Interviewer: The target is the bacillithiol system redox-active protein YtxJ from Flavobacteriia: MKGVLPLTSVEELDKLDAHSNEGEGVLIYKHSTRCFISTMAERRLKDWDTGVLPIYYLDLLRYRDVSNEVSRRYGIQHQSPQLLWIKGGKCVEHTSHHGVSSEEIMDWMSHA

The starting binder is a nanobody: EVQLVESGGGLVQAGGSLRLSCVASGITDGLKYMAWYRQPPGNERDWVATIIGERELYADSVKGRFTVSRDNAKNTLYLQMNSLEPEDTATYYCWDQLRKIWGQGTLVTVSS

Co-folded model of the target and the binder:
């Protein structure tokens, strides 16, 4: 996916949290490279315009500590794959598995 | 078959205005998820503005100068561009997010 921001450390999560106060916030996309459900979810996200709502990409196999911190900080139970919309330092929408798609993001934004 | 055709581009002096149109043929359920992008000469395509549901979103570089709107009766998306700067020189494209189609583009040249 072009234009995504890597989320690889808790320090980057602090920057993400601050970034969530700008514009319409940001997205966290949790992806497992070992999981073909995640591969299908990534395909459903690939046409999303990250200029409209930025995506932070979290590789679940490499950065489990960061994934644990996302769940703790925002109070959302971990799923794989998972998409979270962070706005003003809070998770305002989330979805997982087959719900991860650019169409779901559009639906969230049209009703927000 | 759905097609997007942009028009209204041309040569304009800095400080001037242009209104771009994007006529969508073959659409029967309205223009809900539409965007304008631009590609400056020799550069990548950049997001400009989006209508998503009832919301209008703008790139920081065009806020206060550009206005996106639509006329569902005419199946037309508009971009009103005011206070044009030479940096706005680009080919402007209409994008239908729901249907994943691009228009052919219309060239805007802003001279100093």

Where do they meet?

Designer: Every structure and outcome here is computed, not measured. Numbering runs sequentially along each chain. The binder's Tyr33, Ile52 and Gln97 gather around Met106 on a target helix. Along the target's loops, binder Tyr37 hydrogen-bonds to Asp49, Trp47 covers Gly51 and Val52, and Arg55 and Lys100 form salt bridges with Glu24 and Asp47, respectively.

Interviewer: With that design as the template, what does I52V/K100Q do?

Designer: Predicted binding is about unchanged, so the template stays. The shorter Val52 keeps the target's Met109 but trades Met106 for Ser110. Gln100 still touches target Asp47 without the salt bridge, which suggests that charge pair is dispensable.

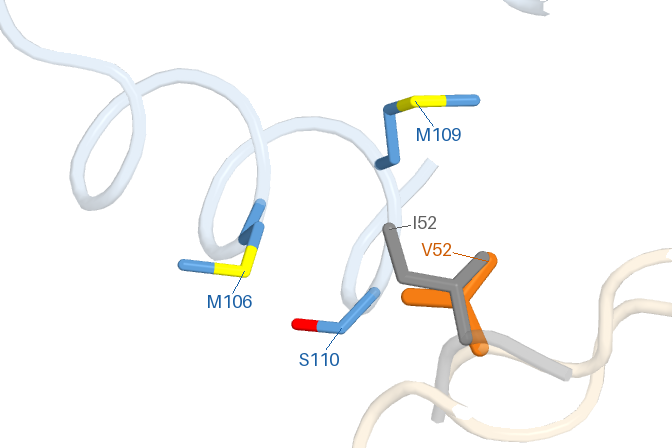
I52V near target Met106, Met109 and Ser110, with the old side chain gray, the new one orange and target residues blue. These views use one predicted model apiece and draw its polar contacts as dashes; the description keeps to bonds found in a majority of the models.

Interviewer: And Y33W/I52L/L57F?

Designer: This mutant is less likely to bind, by the model, and has no reliable placement. The original residues touch the target's Met106, Met109 and Glu24. The replacements are all hydrophobic, so shape or bulk may be at fault.

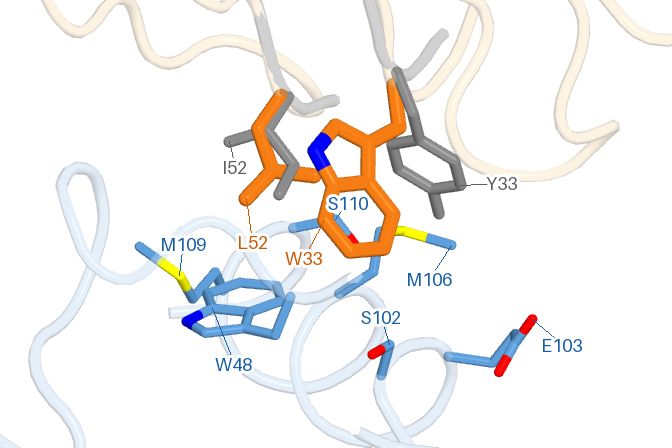
I52L and Y33W beside target Trp48, Met106 and Met109.

Interviewer: What about Y33E/I52P?

Designer: It is predicted to bind more weakly, with no settled position. Glutamate puts a charge where tyrosine meets the target's nonpolar Met106, and proline constrains the CDR2 backbone. Either could hurt.

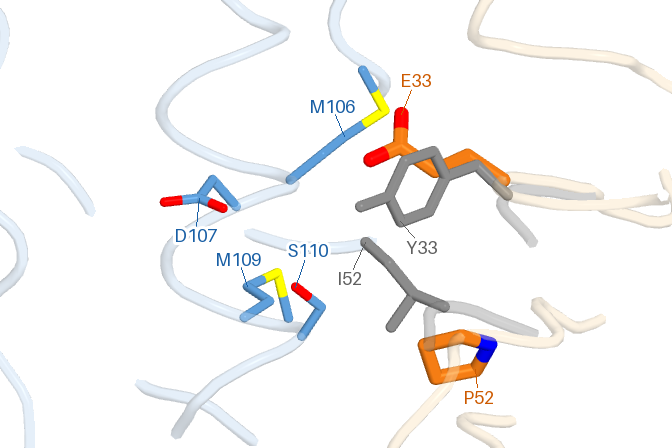
Y33E and I52P overlaid on the template's pose, near target Met106 and Met109.

Interviewer: How does Y33R/L57N/Q97S fare?

Designer: The model rates binding less likely and cannot dock it convincingly. Two of the binder's contacts with target Met106 change together, while Leu57, beside target Glu24, turns polar. Lost nonpolar surface is a plausible cause.

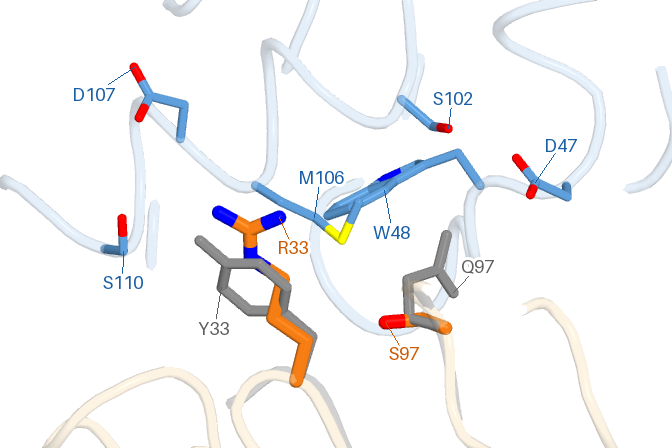
Y33R and Q97S on the template's pose, near target Trp48 and Met106.

Interviewer: Suppose we take T50N/R55S/L57S.

Designer: Weaker binding is predicted, and the pose is uncertain. Binder Thr50 only grazes target Val52, but Arg55 supplies the Glu24 salt bridge and a hydrogen bond to the target's Met109 backbone. Serine is probably too short for either.

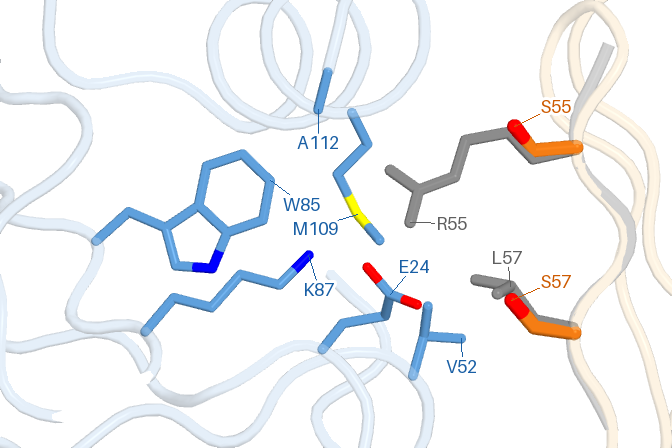
R55S and L57S on the template's pose, near target Glu24, Val52 and Met109.

Interviewer: And T50H/R55G/Q97L?

Designer: That is also less likely to bind, by the model, with no dependable structure. Glycine removes Arg55's side chain entirely. Leucine ought to suit the target's Met106, which Gln97 touches, but its effect can't be separated from those of Gly55 and the bulkier His50.

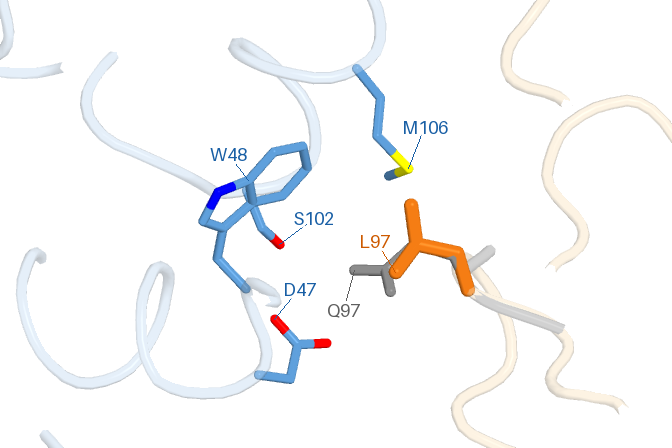
Q97L on the template's pose, near target Trp48 and Met106.

Interviewer: What happens with Y33W/I52V/L57Y?

Designer: Predicted binding weakens, and the interface is unresolved. Val52 is tolerated in an earlier mutant, so suspicion leans toward the larger rings replacing Tyr33 and Leu57, next to the target's Met106 and Glu24.

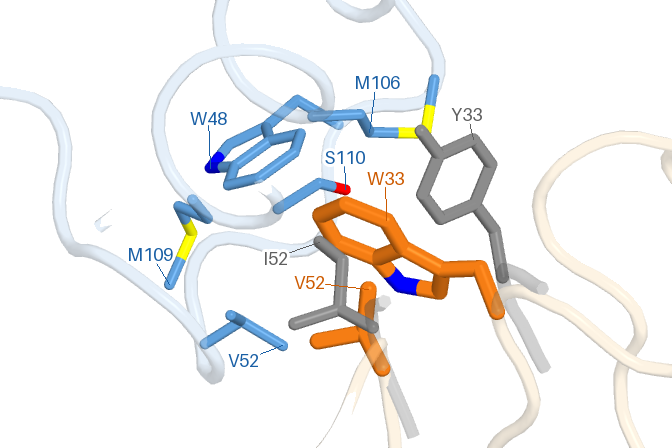
Y33W and I52V beside target Met106, Met109 and Ser110.

Interviewer: How about L57P/Q97S?

Designer: By the model, it is about as likely to bind, and the template stands. Pro57 leaves the target's Glu24 and just brushes Val52, while Ser97 still reaches Met106. Binder Lys100 loses some contact with Asp47, but Tyr33 gains a hydrogen bond to Ser110, and Arg55 lies against Glu24 and Met109. These shifts may cancel.

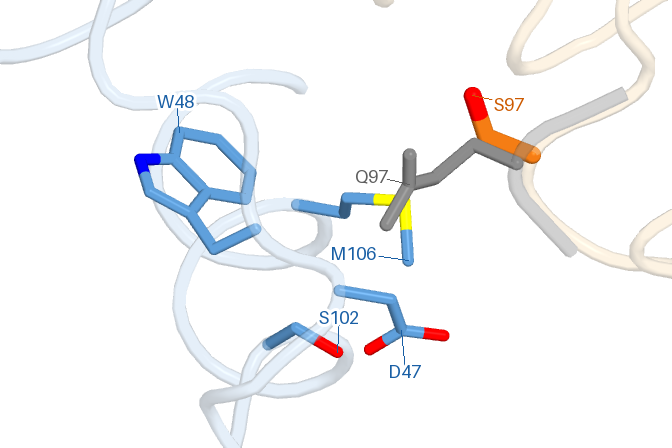
Q97S near target Trp48 and Met106.

Interviewer: And I52V/E56T?

Designer: Predicted binding hardly moves, so neither substitution is kept. Val52 holds both target methionines and adds Ser110. Binder position 56 has no lasting contact as glutamate or threonine.

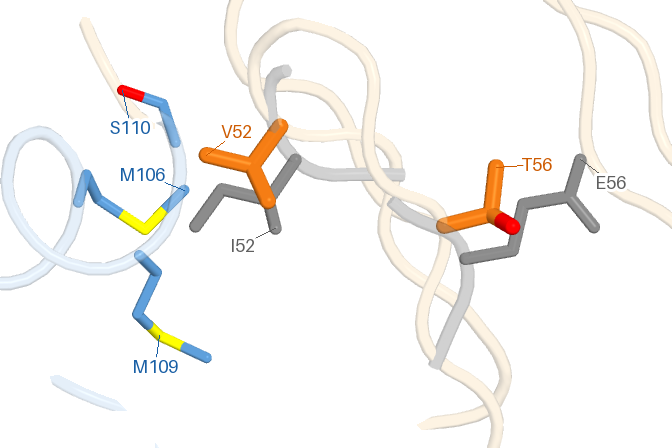
I52V and E56T, with target Met106, Met109 and Ser110.

Interviewer: What does I52V/Q97F give?

Designer: A mutant predicted to bind more weakly, without a trustworthy pose. Both original residues touch target Met106. Since valine is tolerated elsewhere, phenylalanine or the pairing may be responsible, though the contacts don't show how.

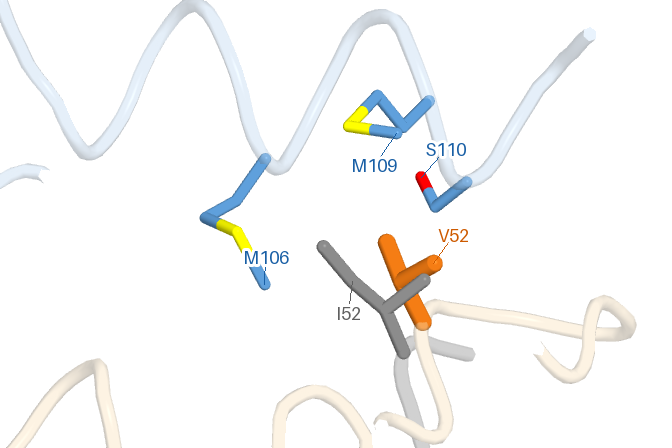
I52V beside target Met106, Met109 and Ser110.

Interviewer: And Y33G/I52R/L57D?

Designer: Binding is less likely, by the model, which finds no firm arrangement. Glycine strips a ring from the target's Met106, arginine brings charge to its methionines, and aspartate may repel its Glu24.

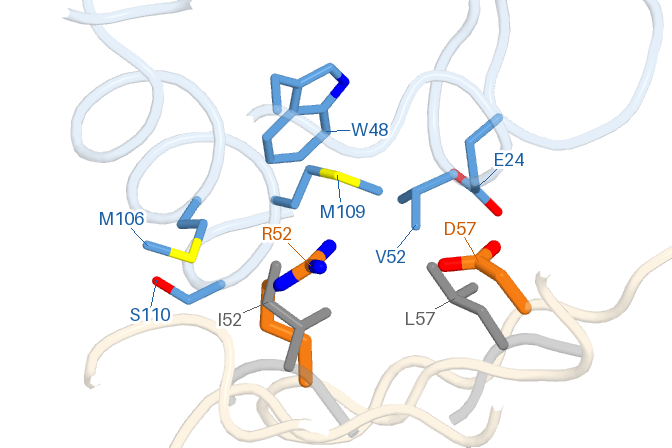
I52R and L57D near target Glu24, Met106 and Met109.

Interviewer: What about E56T/Q97F/K100G?

Designer: It is predicted to bind far more tightly and becomes the template. Phe97 keeps the target's Met106 and adds Trp48 and Asp49. Gly100 gives up the salt bridge and only skims Asp47, while Thr56 makes no steady contact. Binder Thr50 now hydrogen-bonds to Asp49 and rests against Val52, and Tyr37 loses some packing with Asp49 but bonds to the Gly51 backbone.

Phenylalanine seems to link the target's helix and loop. Yet it also appears in the weaker I52V/Q97F, so it may need Ile52 retained or Lys100 removed. The credit belongs to the combination.

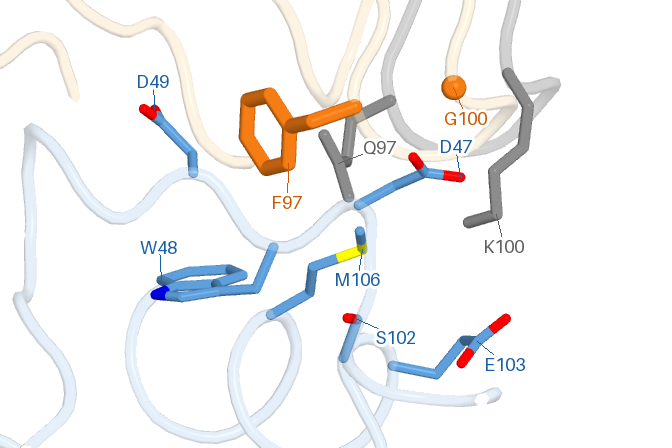
Q97F and K100G near target Asp47, Trp48, Asp49 and Met106.

Interviewer: On that template, what does Y33K/I52L/L57F do?

Designer: Predicted binding is far weaker, with no credible pose. Lysine replaces the ring against target Met106. Ile52 now touches the target's Trp48 and both methionines, where leucine's different branching may fit poorly. Leu57's contacts with target Glu24 and Val52 are also at stake.

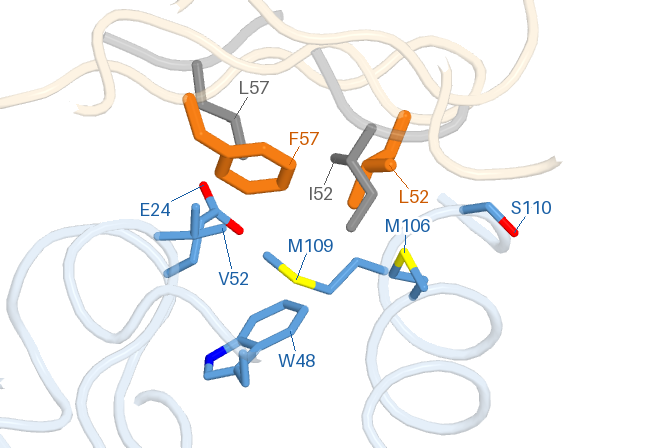
I52L and L57F near target Glu24, Trp48, Val52 and Met109.

Interviewer: And Y33W/A35S/I52L?

Designer: It is far less likely to bind, by the model, and cannot be placed reliably. Binder Ala35 has only a glancing contact with target Asp49. The other two substitutions recur from an earlier weakened mutant, suggesting that the target's methionines disfavor at least one of them.

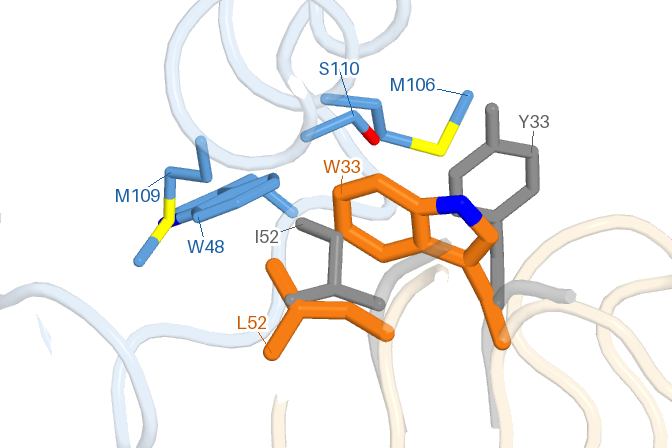
I52L and Y33W beside target Trp48, Met106 and Met109.

Interviewer: How does L57F/L98Y turn out?

Designer: Tighter binding is predicted, and it becomes the template. Phe57 keeps the target's Glu24 and Val52 and adds Met109. Tyr98 keeps Met106 and extends to Glu103. Binder Ile52 shifts from Trp48 and Met106 toward Ser110, and Tyr37 regains its packing with Asp49.

Both rings plausibly cover more of the helix, though neither is tested alone. Phe57 evidently can fit, so its earlier setbacks may stem from the accompanying substitutions at 33 and 52.

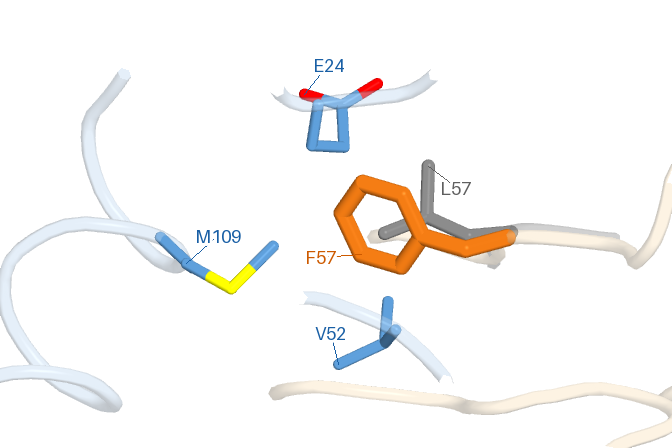
L57F beside target Glu24, Val52 and Met109.

Interviewer: And T50S/R55G/G100E?

Designer: The mutant is predicted to bind far more weakly, with no clear pose. Serine lacks the methyl group Thr50 can offer target Val52. Glycine removes the arginine that now hydrogen-bonds to the target backbone at Met109 and Ala112, and Glu100 brings like charge near target Asp47. Any of these could contribute.

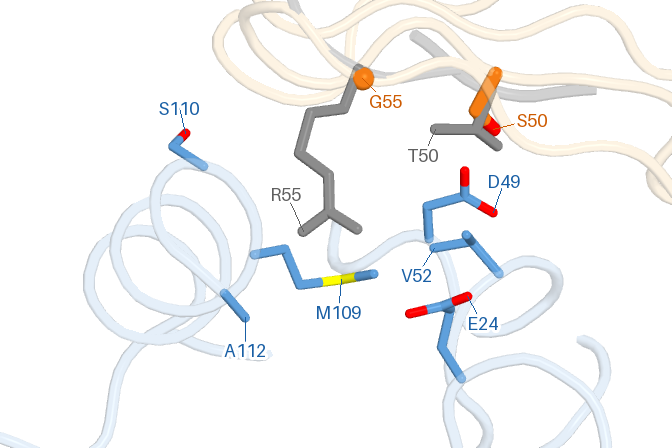
R55G and T50S on the template's pose, near target Asp49, Val52, Met109 and Ala112.

Interviewer: Which design comes out best?

Designer: The one carrying E56T/L57F/Q97F/L98Y/K100G, which has a confidently modelled interface and is predicted to bind far more tightly than the start: EVQLVESGGGLVQAGGSLRLSCVASGITDGLKYMAWYRQPPGNERDWVATIIGERTFYADSVKGRFTVSRDNAKNTLYLQMNSLEPEDTATYYCWDFYRGIWGQGTLVTVSS

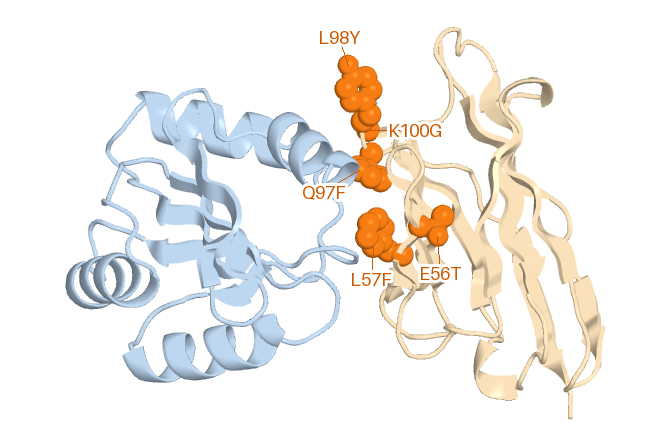
The final complex, with the target pale blue, the binder pale orange and side chains that differ from the start as orange spheres.

Interviewer: What does this target want from a binder?

Designer: The predictions favor aromatic cover for its helix and neighboring loops: binder Tyr33, Phe97 and Tyr98 around Met106, Phe57 and Ile52 against Met109, Trp95 along Asp47 to Asp49, and Trp47 over Gly51 and Val52. They also favor hydrogen bonds, from Tyr37 and Thr50 to the target's Asp49 and from Arg55 to its backbone near the C-terminus. Position 100 can be small and uncharged, and 56 seems to matter little.

They argue against replacing Tyr33, Thr50 or Arg55, against anything tried at 52 except isoleucine or sometimes valine, and against acidic side chains facing the target's Glu24 or Asp47. Each warning comes from combined substitutions, so individual blame remains uncertain.